Researcher: The target is a DUF4174 domain-containing protein from Nonlabens ponticola, with this sequence: MKSILQTSLFFIFLITSSMTNAQSIEKHEWKERVLLIMEKESESSNTEKQIDLLLDNANGLKERQLVTYVISEKQAQKLDRANGKLVKTTNSDHLFYRYNKGNADFKVILIGLDGTVKNKYLEPVSTKKLFTIIDGMPMRKAEIKKGN

The starting design is a 65-residue minibinder: MKLTDKERDELIQKMWLAFREILDAAEANENVSEEEILELKRAFKRVATKVYGNSAEPASGRKPQ

Computed backbone of the complex, before any changes:
Amino acid sequence: MKSILQTSLFFIFLITSSMTNAQSIEKHEWKERVLLIMEKESESSNTEKQIDLLLDNANGLKERQLVTYVISEKQAQKLDRANGKLVKTTNSDHLFYRYNKGNADFKVILIGLDGTVKNKYLEPVSTKKLFTIIDGMPMRKAEIKKGN
Amino acid sequence: MKLTDKERDELIQKMWLAFREILDAAEANENVSEEEILELKRAFKRVATKVYGNSAEPASGRKPQ
Repeated sequence: MKSILQTSLFFIFLITSSMTNAQSIEKHEWKERVLLIMEKESESSNTEKQIDLLLDNANGLKERQLVTYVISEKQAQKLDRANGKLVKTTNSDHLFYRYNKGNADFKVILIGLDGTVKNKYLEPVSTKKLFTIIDGMPMRKAEIKKGN
Repeated sequence: MKLTDKERDELIQKMWLAFREILDAAEANENVSEEEILELKRAFKRVATKVYGNSAEPASGRKPQ
């Protein structure tokens, strides 16, 4: 009985771990909101436009604890909102496959504090639109009332 | 019992603010492992999802093209 239970828990853990190994962004859950910029080809003009839009209001990103990643099949890069540079992170192929199931050339995905997708866009999106969504969330309203 | 949207929002806000303090305290302690932090996060997600339900977020989270 103990051996069978331990074996079953081990296999369940392995399956869960395989799925979470594809989620390099799990560390942000309950700490930061995440914006994913999905691109099929590197140096996409839509990606550059999206980054420019975000950096025009870098303080607004910081205030809302919004971290940004650019994701392709080859790599995942985190946007440093202070200097505008992209820094390579780990394993990108599972994130791209998981979040770009329609295989769009360009996609933006907003992920809330609970790790769930809140909105998707197929073209560059303004910070006004993004912040309107975030500021309407119950947890963001609580942050604002407490002064962040 | 059924909560109104406003009552559900207020409840989840209280739960989130309390959880944030618990999470911050746990993360500040070197004896709490990363796996224990992940378990804490997963447990809160499960409870918060039951309290918040499916109906209040999906429509507001799906916004224009």

Where does it sit on the target?

Modeller: Its two helices cover a site that includes target Glu26 to Lys31, Leu113 and Asp114, and a helix bearing Pro138 and Met139. Every structure and binding outcome here comes from computed models of the interface, with nothing measured.

Researcher: Call the best design so far the parent. Does alanine 59 to serine give better affinity than the starting design has?

Modeller: Yes, predicted affinity is better, and this variant becomes the parent. Ala59, in the binder's tail loop, has no steady contact, while serine grazes target Lys118 and Met137. Nearby, binder Glu57 gains packing against target Gly112 and a backbone hydrogen bond to target Asp114, although this brings like charges close. The benefit may come from how the loop settles.

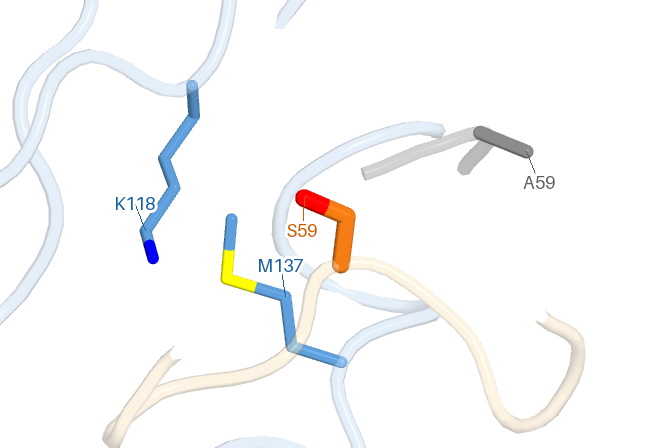
Alanine 59 to serine near target Lys118 and Met137, with the old binder laid onto the new pose, the old side chain gray, the new one orange and target residues blue. The close-ups each come from a single predicted structure, whose polar contacts are dashed; the description keeps to bonds found in a majority of the models.

Researcher: Does asparagine 29 to valine undermine what the parent already does well?

Modeller: No, it builds on it with a large predicted gain, so Val29 joins Ser59 in the parent. Neither residue at this position between the helices makes steady contact with the target. Elsewhere, binder Trp16 gains a hydrogen bond to the backbone of target Trp30, and trades its hydrogen bond to target Glu143 for packing. The effect is presumably indirect, perhaps through the positioning of the helices.

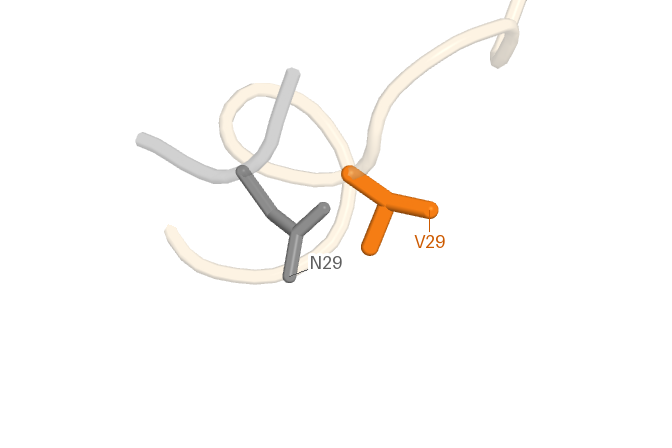
Asparagine 29 to valine, with no target residue near enough to draw.

Researcher: Is the isoleucine 12 to aspartate variant better, worse or the same?

Modeller: Far worse in the prediction. Ile12, on the first helix, rests against target Pro138 and Met139, and with aspartate the binder cannot be placed reliably. Burying a charge against those nonpolar residues is probably costly.

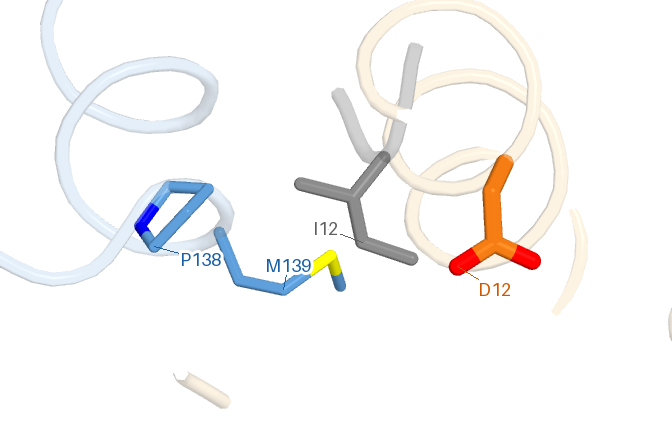
Isoleucine 12 to aspartate beside target Pro138 and Met139.

Researcher: Pick the word for binding with lysine 41 to tyrosine: stronger or weaker?

Modeller: Weaker, by a large predicted margin. Lys41, on the second helix, hydrogen bonds to the backbone of target Lys27 and Glu29 and lies against target Glu29 and Trp30. The variant has no dependable pose. A rigid ring probably cannot replace a flexible chain whose amino group reaches several backbone oxygens.

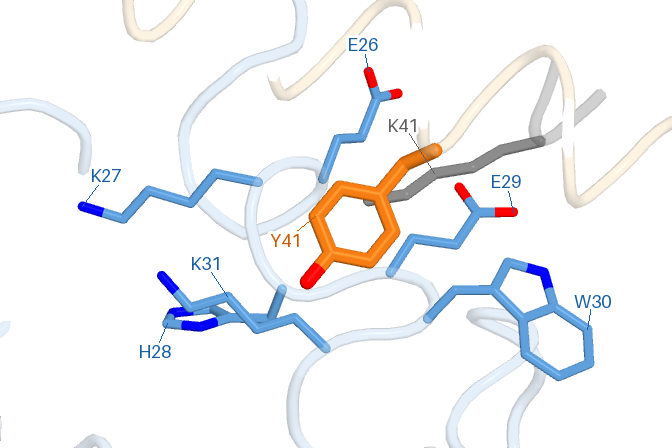
Lysine 41 to tyrosine beside target Glu26 through Lys31.

Researcher: What would you expect from phenylalanine 44 to valine?

Modeller: Expect much weaker binding. Both side chains touch target Trp30 from the second helix, but with valine, binder Trp16 and Lys41 lose their hydrogen bonds to that residue. The larger ring may hold Trp30 where its other partners can reach it.

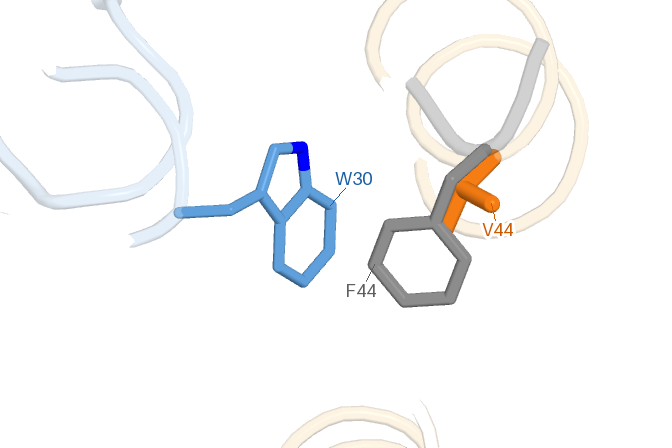
Phenylalanine 44 to valine beside target Trp30.

Researcher: Where does tyrosine 52 to phenylalanine land relative to the parent?

Modeller: Far below it, as modelled. Tyr52, on the second helix, only brushes target Pro138, and phenylalanine makes no lasting contact. Packing is also lost between binder Ile12 and target Pro138, and between binder Ala48 and target Trp30. Only a hydroxyl is removed, so that group may support the surrounding arrangement.

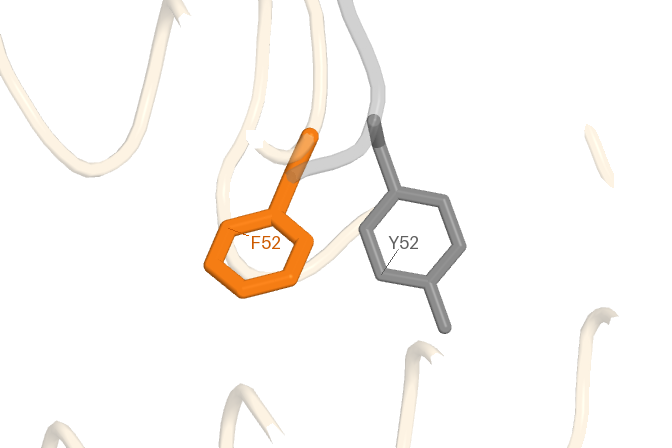
Tyrosine 52 to phenylalanine, with the old binder laid onto the new pose.

Researcher: Does lysine 45 to threonine give better affinity?

Modeller: No, predicted affinity is much poorer. Lys45, on the second helix, forms a salt bridge with target Glu29 and a hydrogen bond to the backbone of target Asp114. Threonine hydrogen bonds to target Glu29 and Trp30, but the pose shifts. It seems to lack the length and charge needed to join the two target loops.

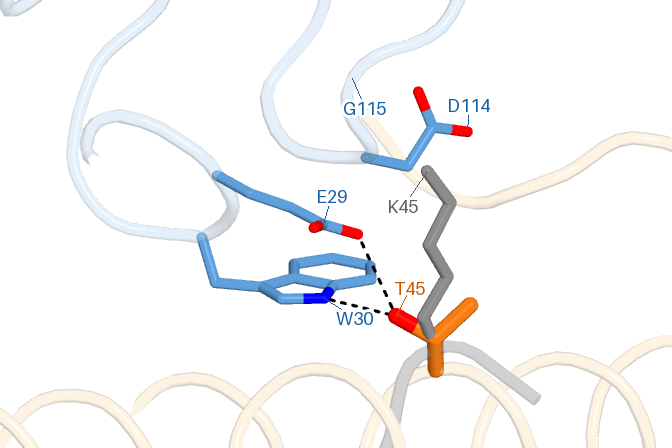
Lysine 45 to threonine among target Glu29, Trp30, Asp114 and Gly115.

Researcher: Does aspartate 24 to asparagine undermine the parent?

Modeller: No, it keeps pace in the prediction, though it is not carried forward. Asp24, on the first helix, forms a salt bridge with target Lys31, which asparagine only skims. That bridge appears dispensable, perhaps because binder Glu27 also pairs with the same lysine.

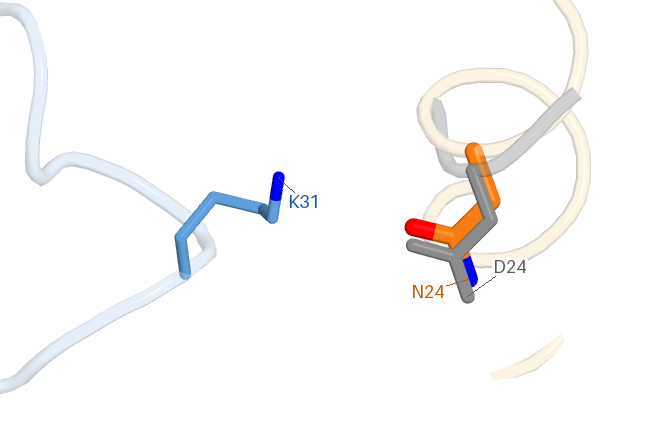
Aspartate 24 to asparagine beside target Lys31.

Researcher: Is lysine 41 to methionine better, worse or the same?

Modeller: Far worse, as computed, and no reliable pose emerges. Methionine is long and flexible like lysine but cannot donate hydrogen bonds to the backbone of target Lys27 and Glu29. Together with the tyrosine variant, this suggests that the charged amino group matters.

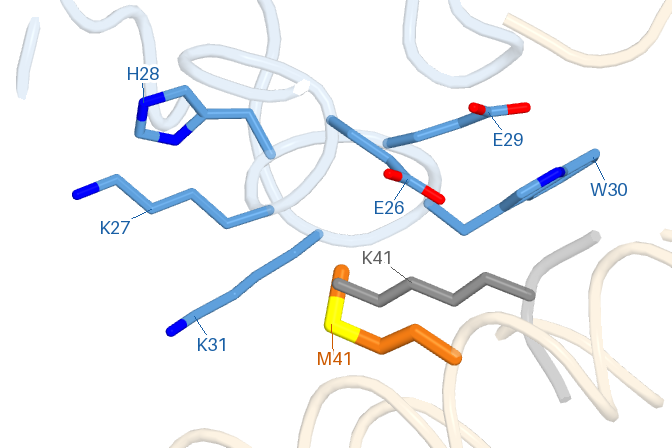
Lysine 41 to methionine beside target Glu26 through Lys31.

Researcher: Stronger or weaker with tyrosine 52 to valine?

Modeller: Weaker, by prediction. The light touch on target Pro138 disappears and the binder shifts, separating its Ile12 from that proline and its Ala56 from target Trp30. A short, branched side chain may not brace this region as tyrosine does.

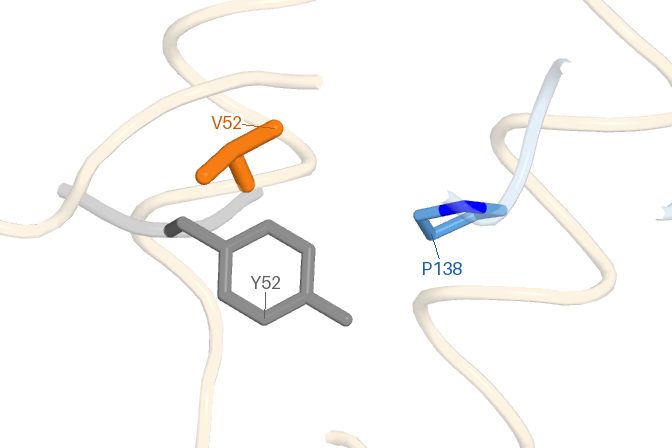
Tyrosine 52 to valine near target Pro138.

Researcher: What should I expect from alanine 56 to tyrosine?

Modeller: Expect far weaker binding. Ala56, in the tail loop, nestles against target Trp30 and Asp114, and its backbone hydrogen bonds to the latter. Tyrosine keeps none of this, and neighbouring binder Glu57 comes away from target Pro138. The ring is probably too bulky for the space.

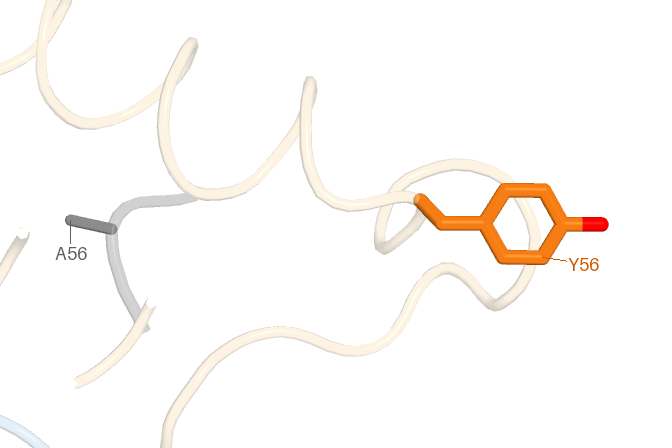
Alanine 56 to tyrosine, with the old binder laid onto the new pose.

Researcher: Where does glutamate 34 to lysine land?

Modeller: Below the parent in predicted binding. Glu34, on the second helix, lightly touches target Asn21 and Lys27, whereas lysine has no steady partner. Binder Leu38 leaves target Glu26, and binder Trp16 switches its hydrogen bond from target Trp30 to Glu143. Repulsion from target Lys27 could contribute.

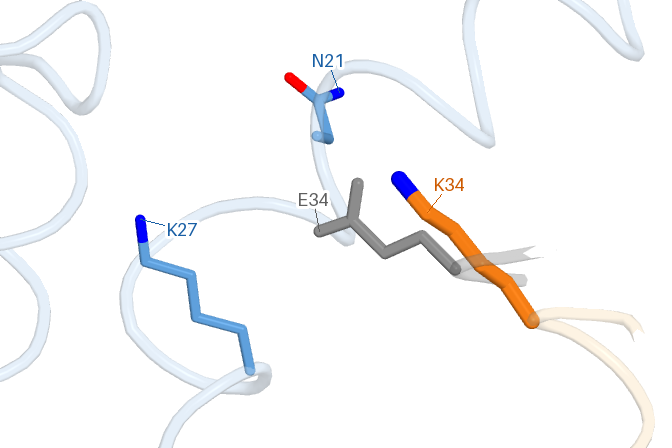
Glutamate 34 to lysine near target Asn21 and Lys27.

Researcher: Does tryptophan 16 to tyrosine give better affinity?

Modeller: No, computed affinity is about equal, so the parent keeps Trp16. From the first helix, both rings lie against target Leu113, Met139 and Glu143. Tyrosine gives up the packing and hydrogen bond with target Trp30 but hydrogen bonds to target Glu143. The retained packing and new bond may offset the losses.

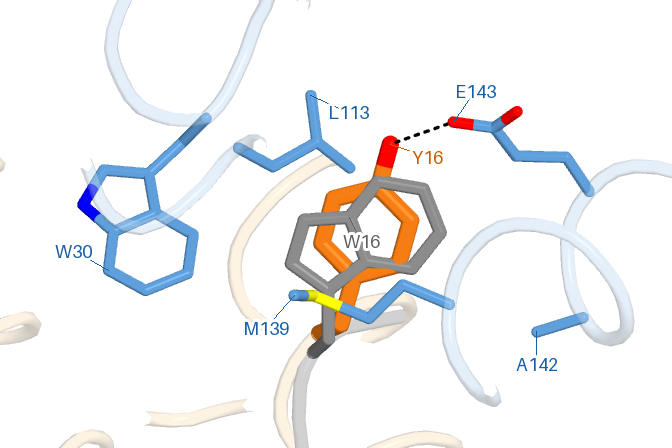
Tryptophan 16 to tyrosine among target Trp30, Leu113, Met139, Ala142 and Glu143.

Researcher: Does alanine 48 to leucine undermine the parent?

Modeller: Yes, it severely undermines predicted binding. Leucine still meets target Trp30 from the second helix, as alanine does, but the pose moves and binder Ile12 loses both target Pro138 and Met139. The extra bulk probably pushes the binder out of position, and new contacts elsewhere do not make up for it.

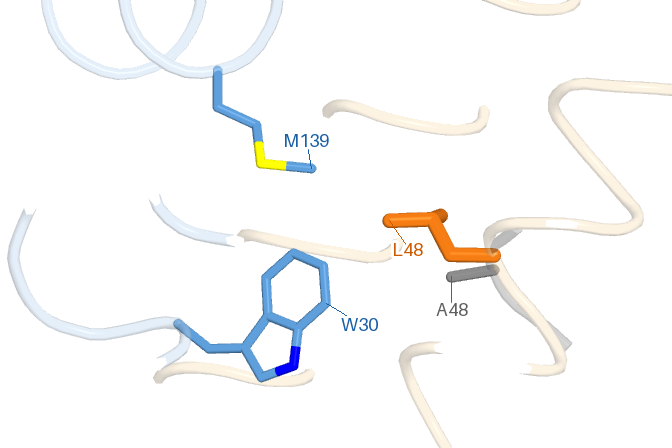
Alanine 48 to leucine near target Trp30 and Met139, with the old binder laid onto the new pose.

Researcher: Is asparagine 54 to leucine better, worse or the same?

Modeller: Worse, as modelled. Asn54, in the tail loop, just reaches target Thr116, and leucine loses that touch. The pose changes, and binder Ala56 no longer rests on target Trp30. Asparagine often suits turns, so it may help shape this loop.

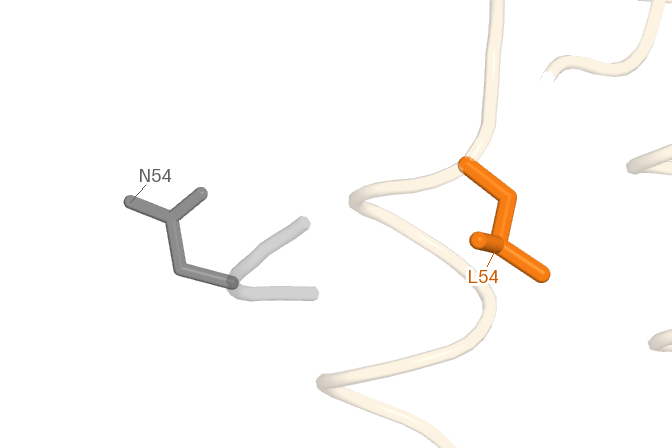
Asparagine 54 to leucine, with the old binder laid onto the new pose.

Researcher: Which word fits glutamate 57 to glutamine: stronger or weaker?

Modeller: Weaker, in the prediction. The backbone of Glu57, also in the tail loop, hydrogen bonds to target Asp114 and Lys118. The residue lies along target Met137, Pro138 and Met139 and hydrogen bonds to the Met139 backbone. Glutamine holds none of these contacts, and the binder shifts. Since the two are similar in size, the charged carboxylate probably helps anchor the loop.

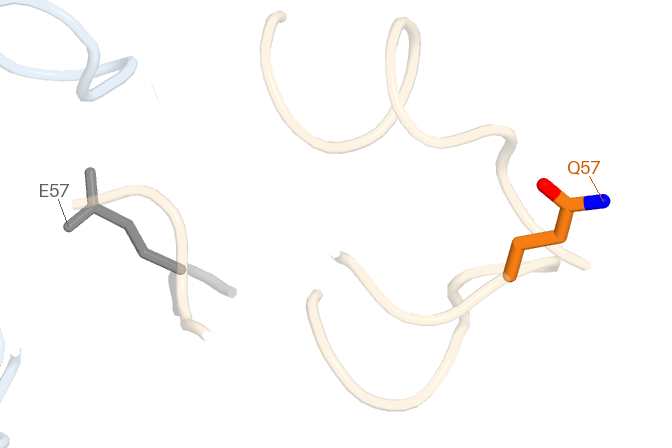
Glutamate 57 to glutamine, with the old binder laid onto the new pose.

Researcher: What would you expect from arginine 20 to tyrosine?

Modeller: Expect much weaker binding. Arg20, on the first helix, grazes target Glu143, while tyrosine leans on target Lys31 instead. Binder Lys45 also loses packing with target Glu29. A lost charge attraction may matter, but the contacts do not explain so large a drop.

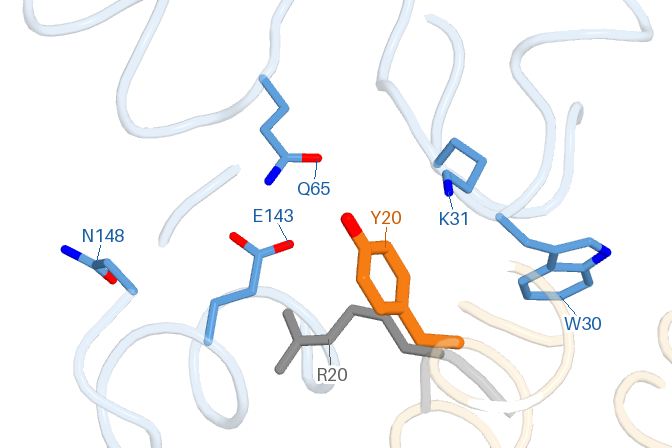
Arginine 20 to tyrosine, with target residues including Trp30, Lys31 and Glu143.

Researcher: Where does tyrosine 52 to leucine land?

Modeller: Below the parent, as computed. Leucine brushes target Asp114 in place of Pro138. Binder Ile12 parts from target Met139, and binder Ala56 from target Trp30. Nonpolar bulk alone apparently does not reproduce tyrosine's support.

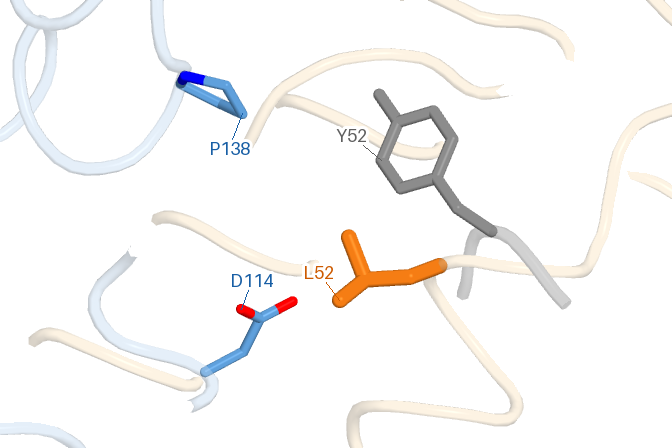
Tyrosine 52 to leucine near target Asp114 and Pro138.

Researcher: Does tyrosine 52 to aspartate give better affinity?

Modeller: No, predicted affinity is far poorer. Aspartate finds no steady target partner and the pose shifts, with binder Ile12 losing target Pro138 and Met139, and binder Ala48 losing target Trp30. Every replacement tried here disturbs Ile12's packing, which suggests that tyrosine's ring and hydroxyl together organize this region.

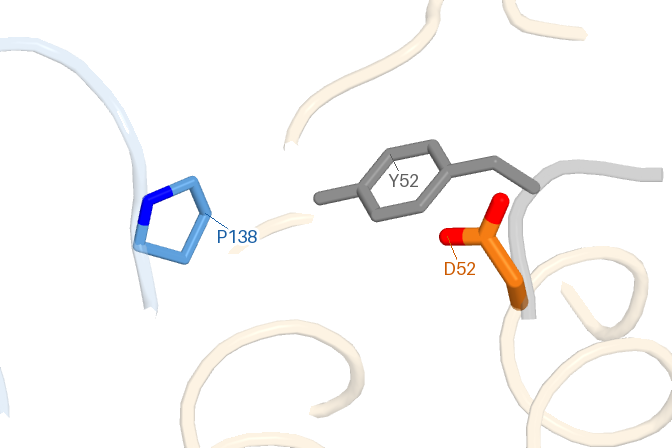
Tyrosine 52 to aspartate near target Pro138.

Researcher: Which design is best overall?

Modeller: The one carrying alanine 59 to serine and asparagine 29 to valine. It is predicted to bind far better than the start, and its interface is modelled with confidence. Its sequence is: MKLTDKERDELIQKMWLAFREILDAAEAVENVSEEEILELKRAFKRVATKVYGNSAEPSSGRKPQ

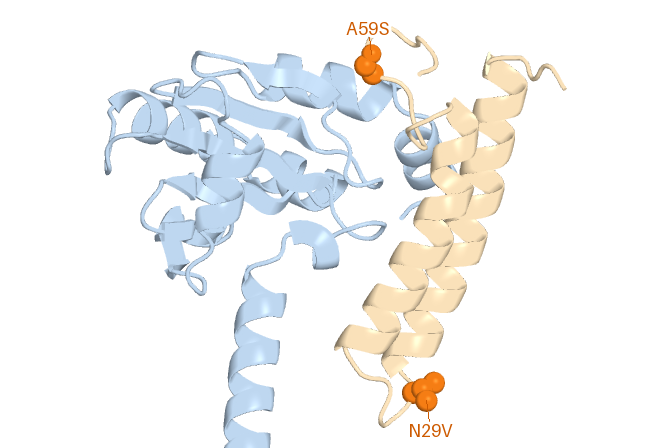
The whole final complex, with the target pale blue, the binder pale orange and the side chains of binder Val29 and Ser59 as orange spheres.

Researcher: What does this target want from a binder?

Modeller: The predictions favor a close fit around target Trp30, with a large ring at binder Phe44 and small side chains at Ala48 and Ala56. Target Pro138 and Met139 suit a nonpolar partner such as binder Ile12. Beside it, either tryptophan or tyrosine serves at binder position 16, against target Leu113 and Met139.

They also favor charged side chains that reach the target's backbone. Binder Lys41 reaches target Lys27 and Glu29, binder Lys45 links target Asp114 to a salt bridge with Glu29, and binder Glu57 ties the tail loop to target Met139. The salt bridge from binder Asp24 appears less important.

Direct contact is an incomplete guide. The predictions prefer Val29 and Ser59 in the binder's loops, and favor keeping Arg20, Glu34, Tyr52 and Asn54, although these touch the target lightly or not at all. On the binder, they argue against a negative charge at position 12, added bulk at 48 or 56, a small side chain at 44, a reversed charge at 34, and removing the charge at 20, 41, 45 or 57.